User: The target is a putative restriction endonuclease domain-containing protein from Streptomyces.
Target sequence: MIVEVLSPGHDGTERDREPKRRAYAGAGIPVYVLIDDYDGHGTVTVLAAPRPDEAVYTDVHRVAYGIDVIIPEGPAKGFVIGEAITGPARGA
Starting 67-residue minibinder: DNYSEFYFVLDGEEEAEVDGKIVTVPRIRLYDIPGDKPLSPSVKRIFERLVKELRKFEEAEALAAAQ

This is the structural model for those sequences.
């Protein structure tokens, strides 16, 4: 599992994350998590069920900060990412 | 521009000792991307909380395996 925490504000674009998503899925990494504090929003994205031959994740879960997400597979199966890590949900 | 950002990698297993017993737990590695810019206070806080919760998770796993 890889957990990435992104810096707010400057170059946390979808473009910069897509090559990493494909590389990790292609390597068969079972879970890829992004904790994203971008643009005054807070989101947690959990990518799971990789298809290495296609370089994609087939399970995608995205929640706001403060909402629990449970790691579904891999070495950290059952680990909870929620308010204890992200803090409460942030306003728009 | 270089950003300071970080990520954790959980891959493989390592041995830990709990109450004199050797147990197997997930290996946690911290990586950060070198850069000149400081982490924002909110990212730094999330980093610290994530480290704390991952350590608790690893300790709980090791304790369960030993007991």
How does the binder sit?

Expert: Its first strand pairs with a target strand, F6, F8 and L10 making backbone hydrogen bonds to target V5, V3 and M1. Its helix, from V43 to F57, covers a largely hydrophobic surface including target V5, Y65, F79 and I85. All structures and binding effects here are predictions, so experiments might disagree.

User: How would you categorise F6L?

Expert: Affinity-neutral, as predicted. Leucine keeps the backbone bond to target V5 but loses the ring's packing there, suggesting the ring is dispensable. The start remains the reference, the design each mutant is built on and compared with.

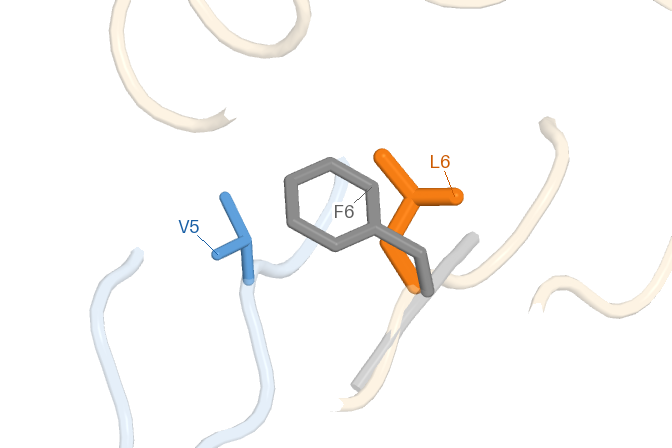
F6L beside target V5, with the old side chain gray, the new one orange and the target blue. Throughout, dashed lines are the polar contacts of just the one model drawn; the description keeps to bonds found in a majority of the models.

User: Say whether F6L/Y7S hurts or helps binding.

Expert: Neither, by prediction. Serine gives up tyrosine's packing against target I2 and E4, while binder F8 and L50 gain contact with target V3, perhaps compensating.

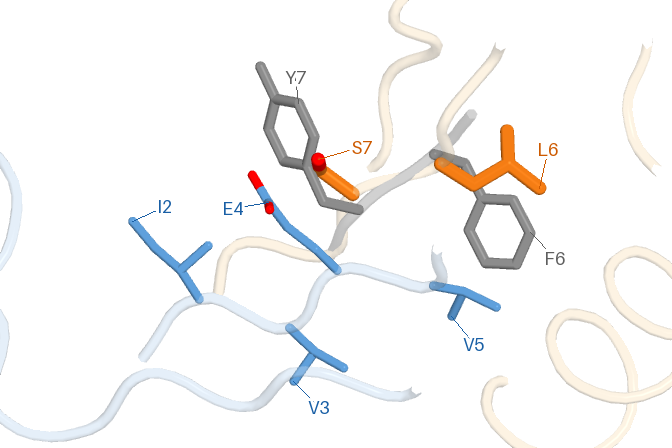
F6L/Y7S with target I2, V3, E4 and V5.

User: Does F8L help or hurt?

Expert: It helps predicted binding and becomes the reference. Leucine keeps the backbone bond to target V3 and adds packing against it, so it may fit there better than a ring. The gain comes even though binder F6 loses its hold on target V5.

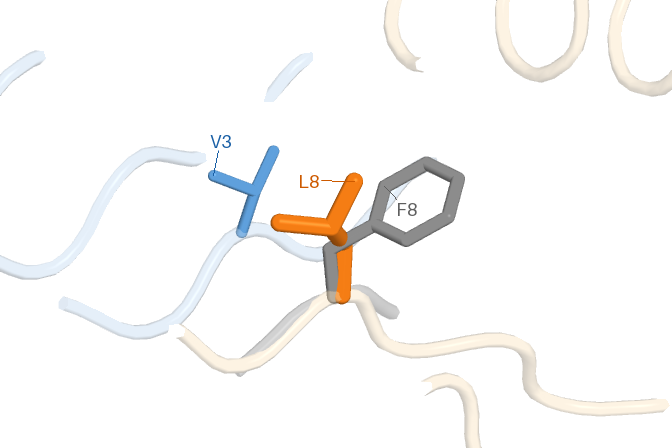
F8L beside target V3.

User: What's the binding verdict on E5D/L10I?

Expert: Unfavorable: weaker predicted binding. The shorter aspartate keeps a salt bridge to target R17 but loses the one to K20, while adding hydrogen bonds to target S7 and H10. Isoleucine retains leucine's contacts. Neither change can be blamed alone.

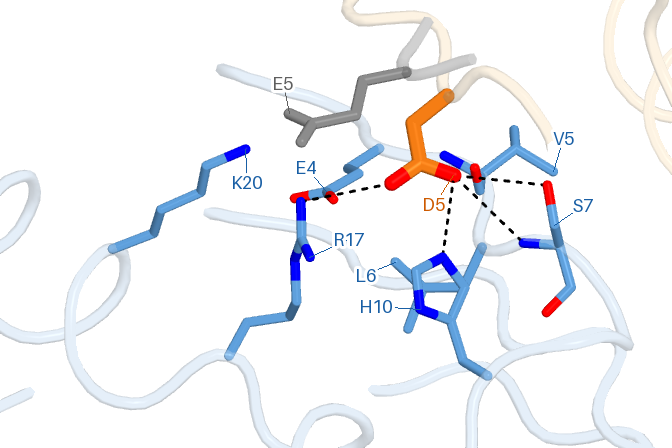
E5D among target E4, S7, H10, R17 and K20.

User: Categorise L10F for me.

Expert: Affinity-reducing in the model. Phenylalanine still meets target M1 and P75 and also reaches A76, so the contacts don't explain the decline.

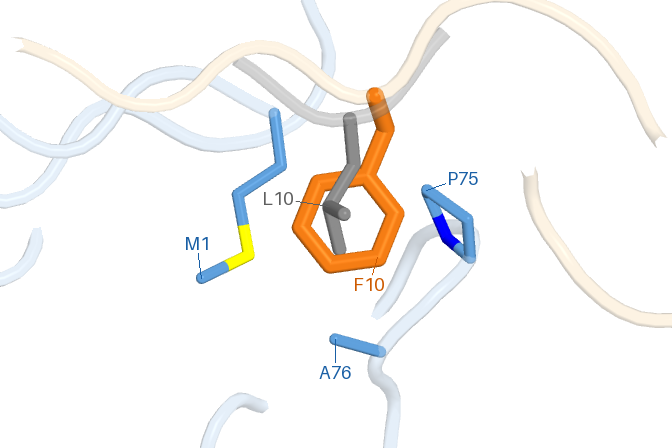
L10F with target M1, P75 and A76.

User: Tell me whether D1S hurts or helps.

Expert: It is predicted to help, and the reference now carries it. Neither residue has a lasting contact with the target. Elsewhere, binder S4 gains a hydrogen bond to target S7 and binder F6 regains its backbone bond to target V5, so the effect may be indirect.

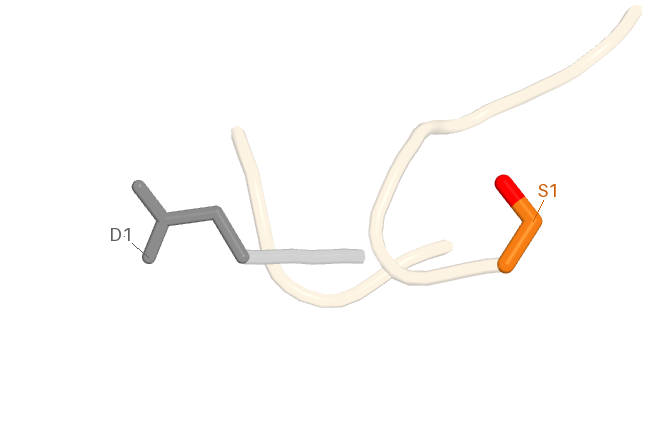
D1S, with the old binder laid onto the new pose and no target residue close enough to draw.

User: Does E5L help or hurt?

Expert: Neither, as modelled. Leucine only grazes the target, giving up salt bridges to its R17 and K20 but also removing a negative charge near its E4. Those effects may cancel.

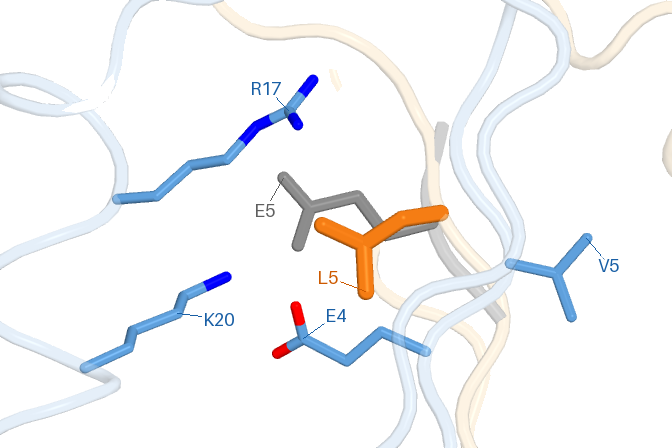
E5L with target E4, V5, R17 and K20.

User: What's the verdict on L8H/L10K?

Expert: Unfavorable: binding is expected to weaken. Both positions lose their backbone bonds and packing, position 8 with target V3 and position 10 around target M1. Polar side chains seem poorly suited to this hydrophobic stretch.

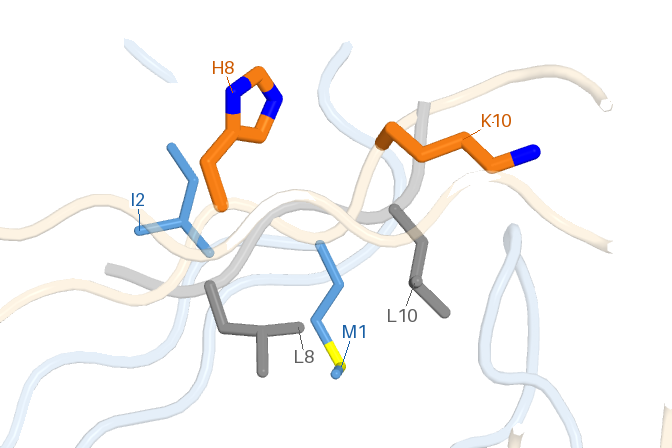
L8H/L10K near target M1 and I2, with the old binder laid onto the new pose.

User: Which category does L8K fall into?

Expert: Affinity-reducing, by prediction. Lysine preserves the backbone bond to target V3 but loses leucine's packing. This suggests the site rewards a fitting nonpolar side chain beyond the strand pairing itself.

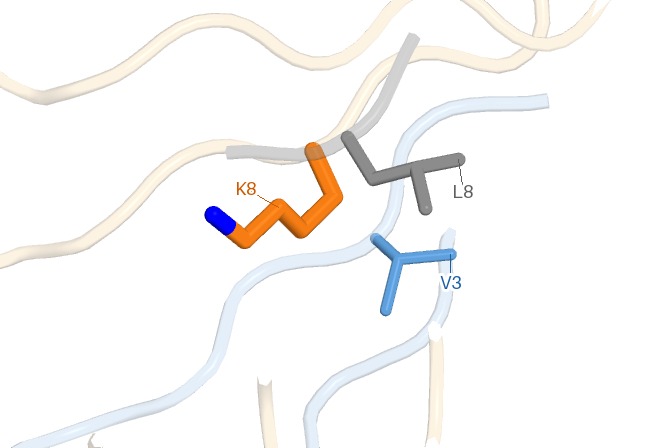
L8K beside target V3.

User: Say whether V43Y/I46A hurts or helps.

Expert: It hurts computed binding. Tyrosine adds a hydrogen bond to target D37 but loses valine's contact with target V5. Alanine gives up isoleucine's packing against target I35, D37 and Y65. Poorer hydrophobic coverage is a likely cause, though the two changes aren't separated.

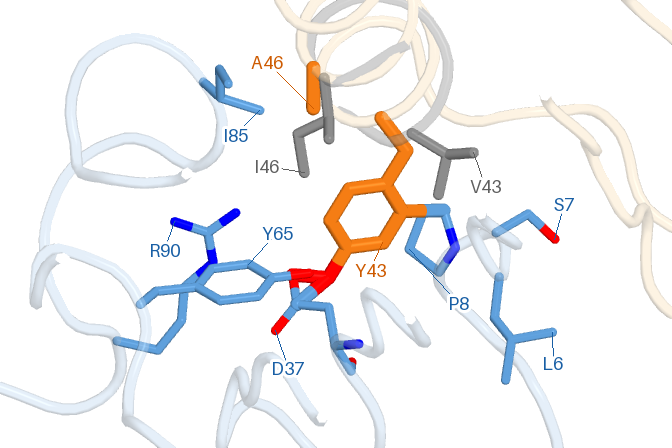
V43Y/I46A with target P8, D37, Y65 and I85.

User: Does Y7R help or hurt?

Expert: It helps in the model and joins the reference. Tyrosine hydrogen-bonds to target E4 and K20, whereas arginine forms a salt bridge with that glutamate and also lies against target I2. These gains apparently outweigh placing a positive charge near target K20.

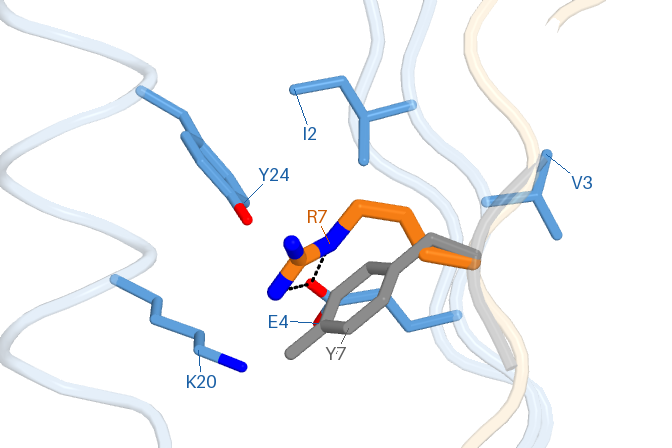
Y7R among target I2, E4, K20 and Y24.

User: What's the binding verdict on F57R?

Expert: Indifferent: no real change is predicted. Arginine still rests against target A76 and F79, trading contact with G78 for a hydrogen bond to the target's K77 backbone. Its long carbon stem may stand in for the ring.

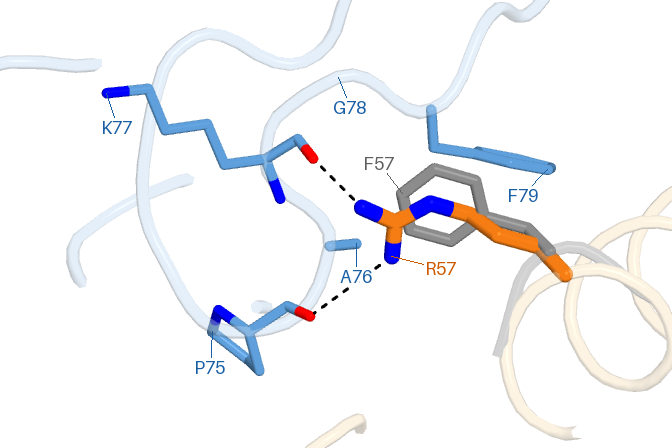
F57R with target A76, K77, G78 and F79.

User: How would you categorise E5G?

Expert: Affinity-enhancing, as computed, so it is carried forward. Glycine drops the salt bridges to target R17 and K20 and the repulsion with target E4, while binder S4 and S40 gain backbone hydrogen bonds with target S7. Since leucine also removes the charge without benefit, glycine's small size or flexibility may be what lets the neighbouring backbone settle.

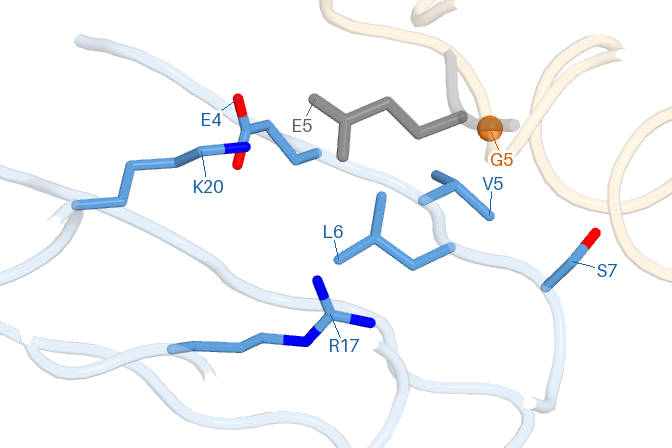
E5G with target E4, L6, S7, R17 and K20.

User: Tell me whether L8M/S42E hurts or helps.

Expert: It helps predicted binding, and both changes enter the reference. Methionine keeps leucine's backbone bond and packing with target V3. Glutamate loses serine's hydrogen bond to target D37 and merely brushes target R90, while binder R49 gains a bond to the backbone of target I85. Which change supplies the benefit is unclear.

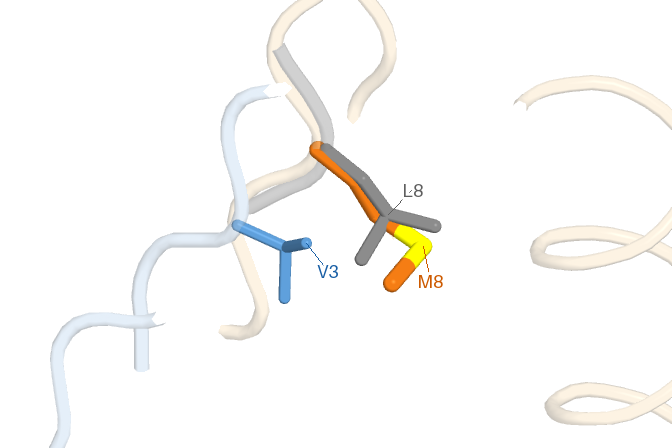
L8M beside target V3.

User: Does P26L/S40L help or hurt?

Expert: It hurts, with a large predicted loss. Position 26 still touches target P75, but binder L10 no longer does. Position 40 keeps its hydrogen bond to target S7 and shifts its packing to target P8. Such modest shifts hardly explain the size of the drop; losing proline's rigidity or crowding a loop might disturb the binder's own shape.

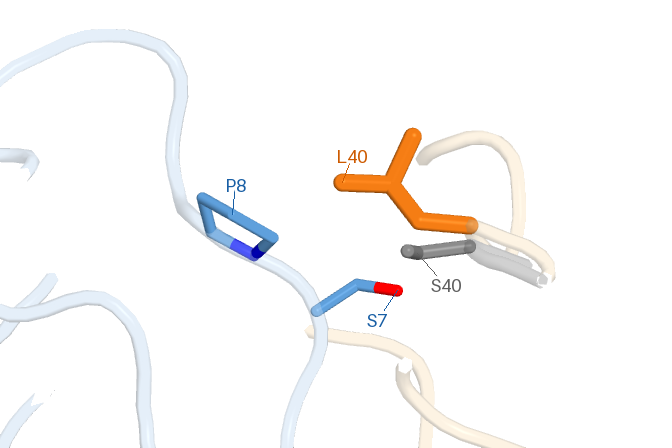
S40L with target S7 and P8.

User: What's the verdict on F6Y?

Expert: Indifferent: modelled binding is about the same. Tyrosine keeps the backbone bond to target V5, as leucine does, so this position seems to contribute mainly through its backbone.

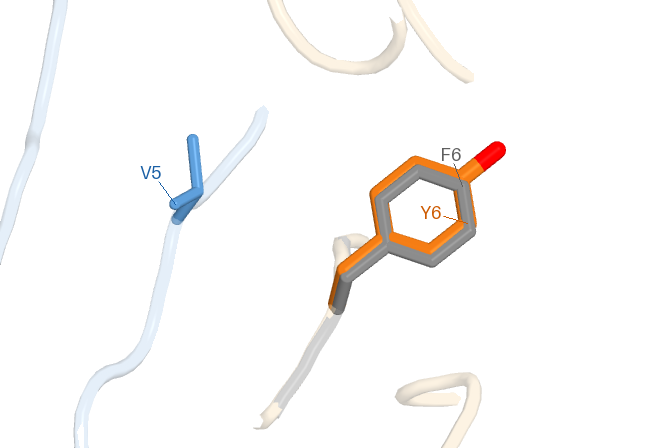
F6Y beside target V5.

User: Categorise Y3F.

Expert: Affinity-neutral, by prediction. Without the hydroxyl, the hydrogen bond to target D16 goes, and the ring trades target G9 and G12 for target L6. This loop residue appears to have more than one acceptable resting place.

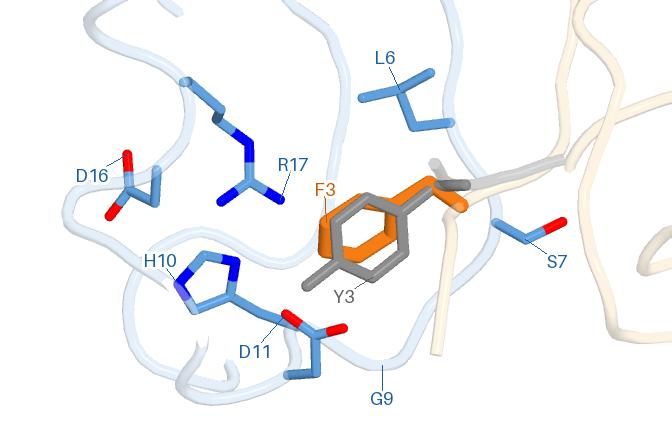
Y3F with target L6, G9 and D16.

User: Which design comes out best overall?

Expert: The one carrying D1S/E5G/Y7R/F8M/S42E relative to the start. It is predicted to bind far better than the starting design, and its interface is modelled with confidence.
Its sequence: SNYSGFRMVLDGEEEAEVDGKIVTVPRIRLYDIPGDKPLSPEVKRIFERLVKELRKFEEAEALAAAQ

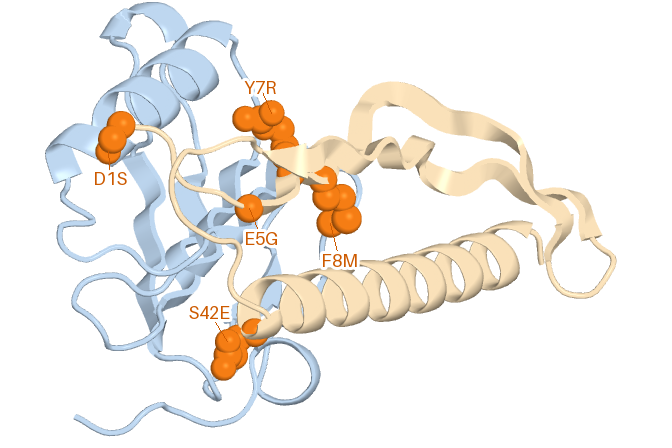
The whole final complex, with the target pale blue, the binder pale orange and side chains that differ from the start as orange spheres.

User: What does this target want from a binder?

Expert: The predictions favor a strand whose positions 6, 8 and 10 pair with the backbone of target V5, V3 and M1. Position 6 accepts phenylalanine, leucine or tyrosine. Position 8 prefers a flexible nonpolar side chain, leucine or methionine, and nothing tried at 10 improves on leucine. They also favor arginine at 7 facing target E4, glycine at 5 and serine at 1.

On the helix, the favored design keeps hydrophobic V43, I46, L50 and L54 over the patch formed by target V5, Y65, F79 and I85, while position 57 tolerates phenylalanine or arginine. The predictions argue against lysine at 8 and phenylalanine at 8 or 10. They also disfavor E5D/L10I, L8H/L10K, V43Y/I46A and especially P26L/S40L, though each is judged only as a pair.